# Nanobody variants against a DUF7736 domain-containing protein

Target, a DUF7736 domain-containing protein: MSKRLTKEQAIIVTGFTGRTACGFSLFHEDVEKRLGRPVWTHEFGNKEFSEQLRDLYREDYLAICYSEEEAE

Starting nanobody, numbered sequentially: EVQLLESGGGEVQPGGSLRLSCAASGFTVSTNNVSWYRQAPGKQREWVSVIERDGIIYYAESVKGRFTISRDNAKNTLYLQMSSLRAEDTAVYYCAKGPTSISDGDMYWGQGTLVTVKP

This is the structural model for those sequences.
């Protein structure tokens, strides 16, 4: 198993937790795709936007969390 | 499978109006972020407008006040009402669906419909 997150996992961790796990450019591009609009850099400093991002990535984040039921 | 089919493009004089339609299948427009982009000859594709699944609408500054995005959930169709058209609005217009998960990967695009604003 690799010691590093995959590109996709790094984007998800960054979006859901707010803790940087990949370069901003990579994360920024994914956010714009999901929202279907341009997103200015300063929007990432806004608390309400950060909560929107947490919701946006929640399902993906939960899907990569460890699960005893799926671990065999 | 996700499919998007644009229609309603054509030729129009400056100041004219057109209504573009995007028939969607394989997903529900009301539970997705759906948007319009356009690409003029020799230029990069640029964003025009989005209606997000929560109903919030955004417009590019260049079209604000002239274009209106809407959706008809019963017909699963996205619309772009364009008014006060200008020569710089000439482009191929694309309907797009943003991914909802990492497994979706990228944007889904229609094939586009051409809008020409003639002098």
């Amino acid at each position: 198993m690799s010691k590093r997150l995959t590109k996709e996992q790094a984007i998800i961790v960054t979006g859901f937790t707010g803790r940087t796990a990949c370069g901003f450019s990579l994360f920024h591009e994914d956010v714009e795709k999901r929202l279907g609009r341009p997103v200015w850099t300063h929007e990432f400093g806004n608390k309400e936007f950060s909560e929107q991002l947490r919701d946006l990535y929640r399902e993906d984040y939960l899907a990569i969390c460890y699960s005893e039921e799926e671990a065999e | 499978e996700v499919q998007l089919l644009e229609s309603g493009g054509g030729e129009v004089q400056p100041g004219g109006s057109l209504r573009l339609s995007c028939a969607a299948s394989g997903f529900t427009v009301s539970t997705n972020n759906v948007s319009w982009y356009r690409q003029a000859p020799g230029k990069q594709r640029e964003w025009v407008s989005v209606i997000e699944r929560d109903g919030i609408i955004y417009y590019a500054e260049s079209v604000k006040g002239r274009f209106t995005i809407s959706r008809d959930n019963a017909k699963n169709t996205l619309y772009l009402q364009m008014s006060s058209l200008r020569a710089e609005d000439t482009a191929v217009y694309y309907c797009a669906k943003g991914p909802t998960s990492i497994s979706d990967g990228d944007m889904y695009w229609g094939q586009g419909t051409l809008v020409t604003v003639k002098p």

All structures and binding effects described here are computed predictions, not measurements.

## CDR2 and CDR3

With Glu52→Leu in the binder's CDR2, predicted binding is essentially unaffected. Glu52 forms a salt bridge with target Arg37, whereas leucine only grazes target Leu35 and Gln52. The bridge appears dispensable, and the starting design remains the incumbent.

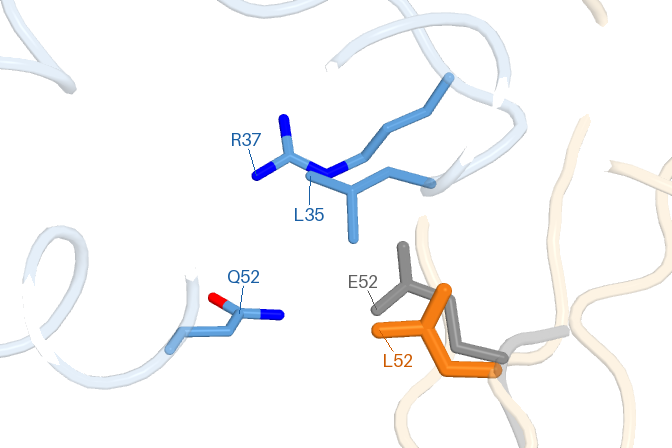
Glu52→Leu near target Leu35, Arg37 and Gln52, with the old side chain gray, the new one orange and target residues blue. In every panel, a dashed line is a polar contact in that particular model; some don't hold up in repeat predictions, and the text doesn't count them.

Pro99→Ile in CDR3 is predicted to bind more tightly, and becomes the incumbent. Both residues rest against target Lys33 and Arg34, but isoleucine adds a backbone-to-backbone hydrogen bond with Lys33, plausibly through the amide hydrogen that proline lacks. Elsewhere in the binder, Ser101 gains a hydrogen bond to target Asp60 and the Gly105 backbone gains one to Lys33, while Asp106 loses its salt bridge to that lysine.

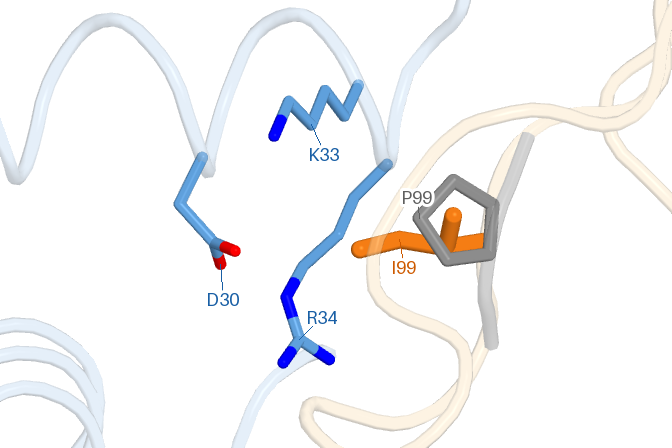
Pro99→Ile beside target Asp30, Lys33 and Arg34.

The Ser101→Arg candidate's computed affinity sinks far below the incumbent's. Serine hydrogen-bonds to target Asp60, while the arginine variant has no reliable bound arrangement. Arginine's charge would suit aspartate, so its bulk may be the problem.

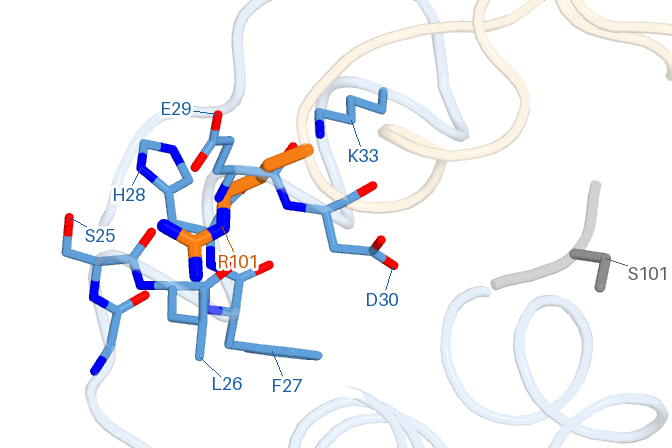
Ser101→Arg overlaid on the earlier pose, with target residues Phe24 through Lys33.

Also in CDR3, Gly105→Asp sharply decreases predicted affinity. The glycine backbone hydrogen-bonds to target Lys33, and with aspartate no convincing complex emerges. A larger, charged residue may disturb this part of the loop.

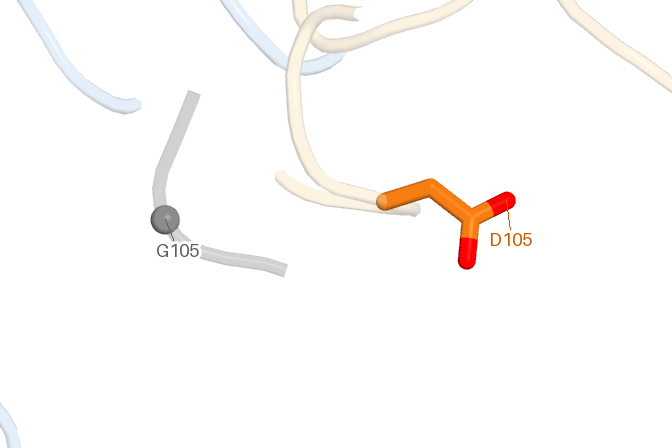
Gly105→Asp overlaid on the earlier pose, with no target residue close enough to draw.

When Glu52→Leu is made with Ile99 in place, predicted binding improves, and this candidate becomes the incumbent. The salt bridge to target Arg37 again gives way to a faint contact with target Leu35. These contacts do not explain why the same substitution fares differently in this background.

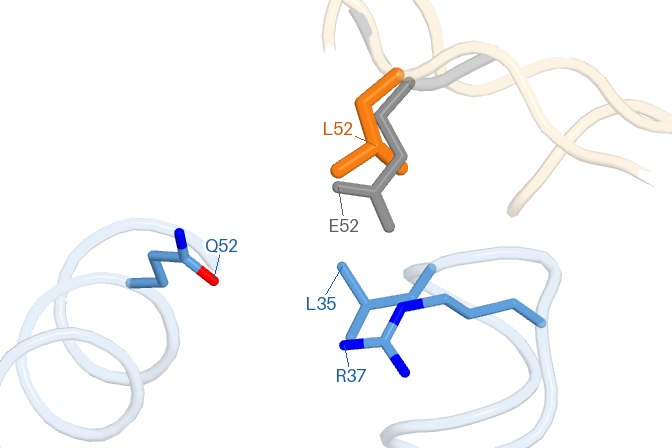
Glu52→Leu with target Leu35, Arg37 and Gln52.

Ile99→Asp is expected to bind far more loosely than the incumbent. Isoleucine lies against target Lys33 and Arg34, whereas the aspartate variant cannot be placed with confidence. Repulsion from nearby target Asp30 and reduced packing are possible causes.

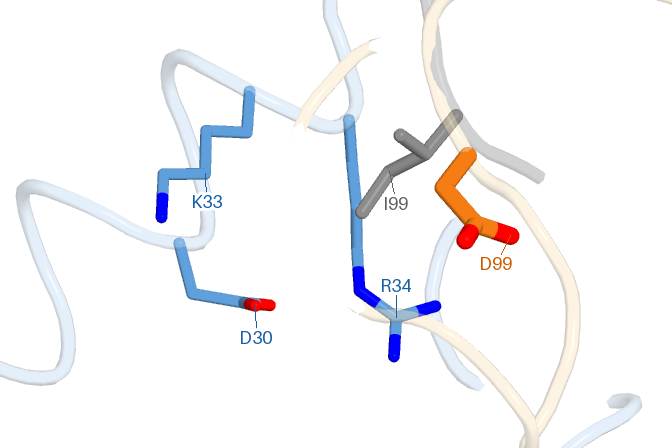
Ile99→Asp beside target Asp30, Lys33 and Arg34.

## Around target Leu35 and Gly36

The modelled affinity of Ser35→Arg, in the binder's CDR1, falls far below the incumbent's. Serine hydrogen-bonds to the backbone of target Gly36, and arginine leaves the binding mode uncertain. There is probably little room for a long side chain so near the target's main chain.

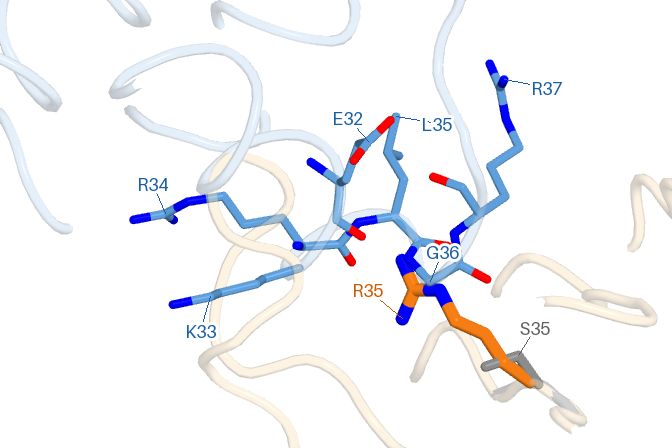
Ser35→Arg overlaid on the earlier pose, with target residues Glu32 through Arg37.

Within CDR2, Leu52→Val decreases predicted affinity. Leucine just reaches target Leu35, while valine keeps no consistent contact. Both are hydrophobic, which suggests that reach matters here.

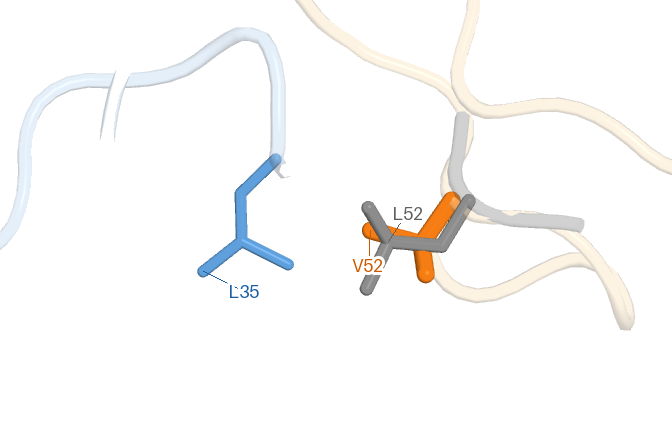
Leu52→Val near target Leu35.

With Asn33→Ser in CDR1, computed binding suffers. Asparagine hydrogen-bonds to the backbone of target Arg34 and leans on target Leu35, whereas serine bonds to the Leu35 backbone. Binder Leu52 settles against Leu35, but binder Ser35 loses its bond to target Gly36. The shorter side chain seems to support a poorer network overall.

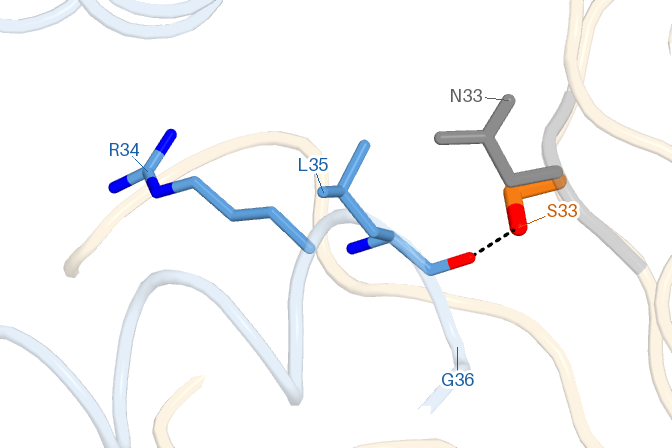
Asn33→Ser with target Arg34, Leu35 and Gly36.

## CDR3 and the helix carrying target Lys33

Gly98→Tyr is predicted to be a much looser binder than the incumbent. Glycine skims target Lys33 and Arg34, and the tyrosine variant yields no dependable complex. The ring may crowd the helix, or the loop may need glycine's flexibility.

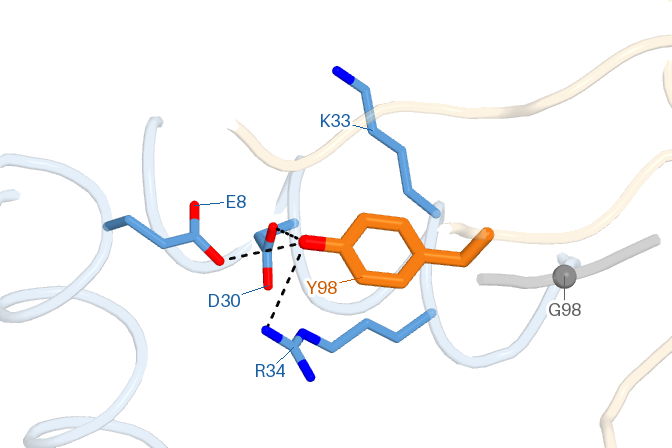
Gly98→Tyr with target Glu8, Asp30, Lys33 and Arg34.

The Asp106→Ile candidate's expected affinity drops below the incumbent's. Either residue only brushes target Lys33, so direct contacts do not explain the difference. Aspartate may attract the lysine even without a salt bridge.

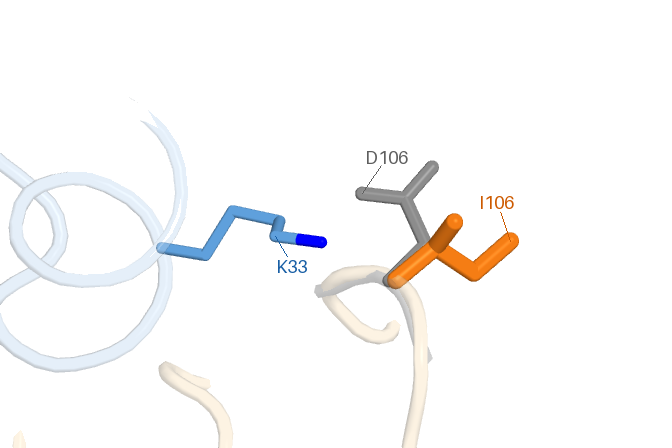
Asp106→Ile near target Lys33.

The Ile99→Lys substitution increases predicted affinity, giving a new incumbent. Lysine keeps the backbone hydrogen bond to target Lys33 and the packing against Lys33 and Arg34, and adds a salt bridge to target Asp30. Its hydrocarbon stem apparently stands in for isoleucine while its charged tip reaches the acid. Binder Asp106 also regains its bridge to Lys33, although binder Ser35 and Gly105 lose their hydrogen bonds to the target.

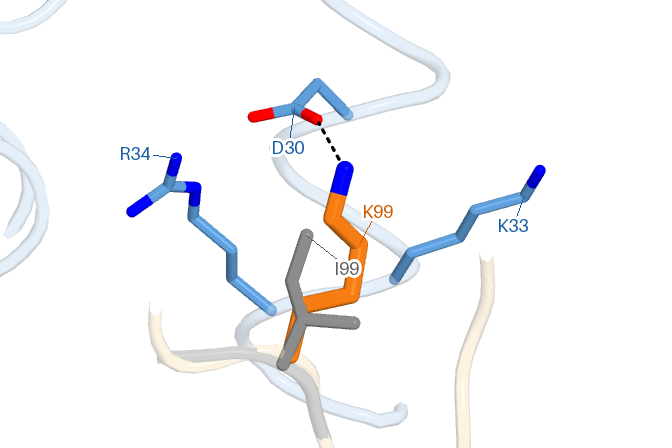
Ile99→Lys beside target Asp30, Lys33 and Arg34.

With Gly105→Ser, modelled binding is about the same, so the incumbent keeps glycine. Both residues make only glancing contact with target Lys33. A small neutral side chain seems tolerable, at least with binder Lys99 present.

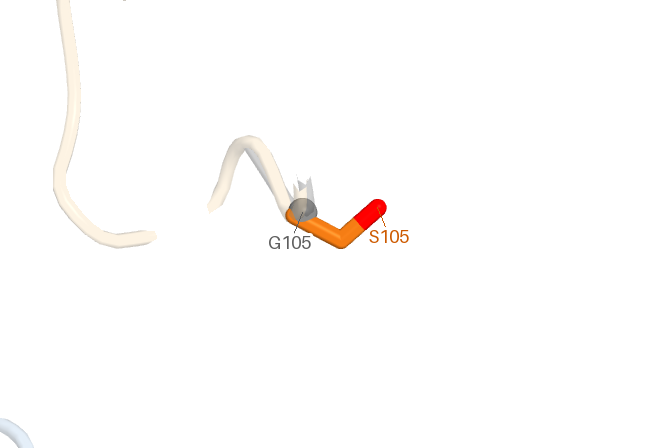
Gly105→Ser, with no target residue close enough to draw.

## Near target Gly36, Lys33 and Asp60

Ser35→Asn in CDR1 is predicted to bind more loosely than the incumbent. Serine now only grazes target Gly36, while asparagine presses against it. Together with the arginine result, this suggests that extra bulk here crowds the interface.

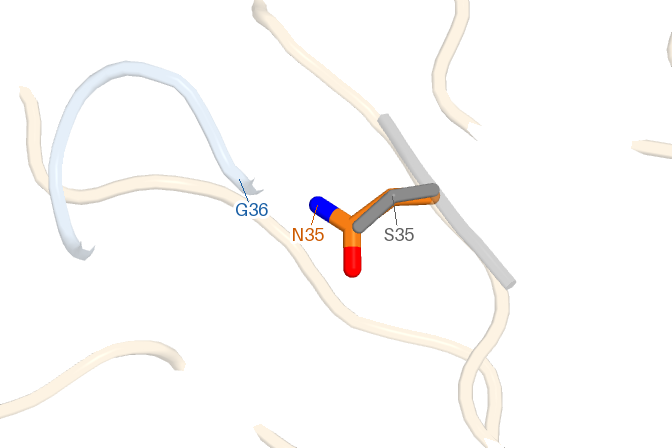
Ser35→Asn beside target Gly36.

Within CDR3, Asp106→Thr decreases predicted affinity. The incumbent's aspartate forms a salt bridge with target Lys33, whereas the uncharged threonine merely brushes it. Isoleucine also falls short at this position, so the negative charge is probably what counts.

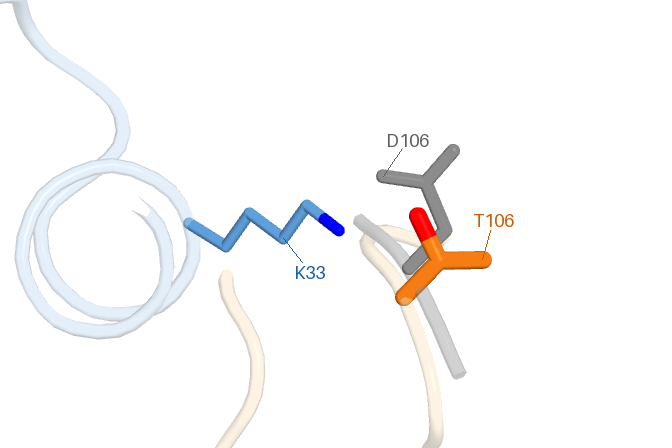
Asp106→Thr near target Lys33.

The Ser101→Asp candidate's computed affinity falls far below the incumbent's. Serine lightly touches target Arg34 and Asp60, but aspartate holds no lasting contact. The binder shifts on the target, and its Met107 comes away from target Gly36. Repulsion from Asp60 may contribute, though arginine's similar outcome points to a need for a small, neutral residue.

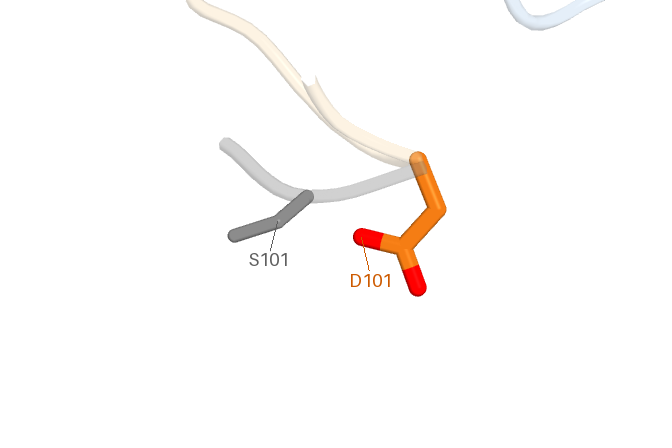
Ser101→Asp with the old binder overlaid on the new pose and no target residue close enough to draw.

## What the target wants from a binder

The best design overall carries Glu52→Leu/Pro99→Lys and is predicted to bind far better than the start, with a confidently modelled interface.

Its sequence: EVQLLESGGGEVQPGGSLRLSCAASGFTVSTNNVSWYRQAPGKQREWVSVILRDGIIYYAESVKGRFTISRDNAKNTLYLQMSSLRAEDTAVYYCAKGKTSISDGDMYWGQGTLVTVKP

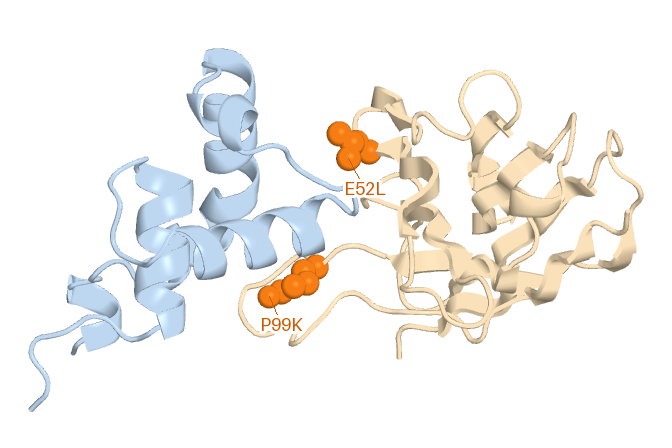
The whole final complex, with the target pale blue, the binder pale orange and the side chains that differ from the start as orange spheres.

The predictions favor a binder that grips the target's helical stretch from Asp30 to Leu35 and the loop after it. On the helix, they prefer lysine at binder position 99, which combines packing, a backbone hydrogen bond and a charge opposite to target Asp30. At binder position 106 they prefer aspartate, which pairs with target Lys33.

Where the helix meets the loop, they favor binder Asn33 for bonding to the target backbone, a small Ser35, and Leu52 for its hydrophobic reach to target Leu35. Other contacts come from binder residues that are not varied here. Trp47, Val50 and Tyr58 cover the target loop from Gly36 to Pro38, and Met107 lies against target Lys33 and Gly36. Ile102 nestles among target Glu8, Ile11, Ile12 and Asp60.

The predictions disfavor bulk at binder positions 35 and 98, charge of either sign at 101, aspartate at 99 or 105, shortening Asn33 or Leu52, and removing the acid at 106.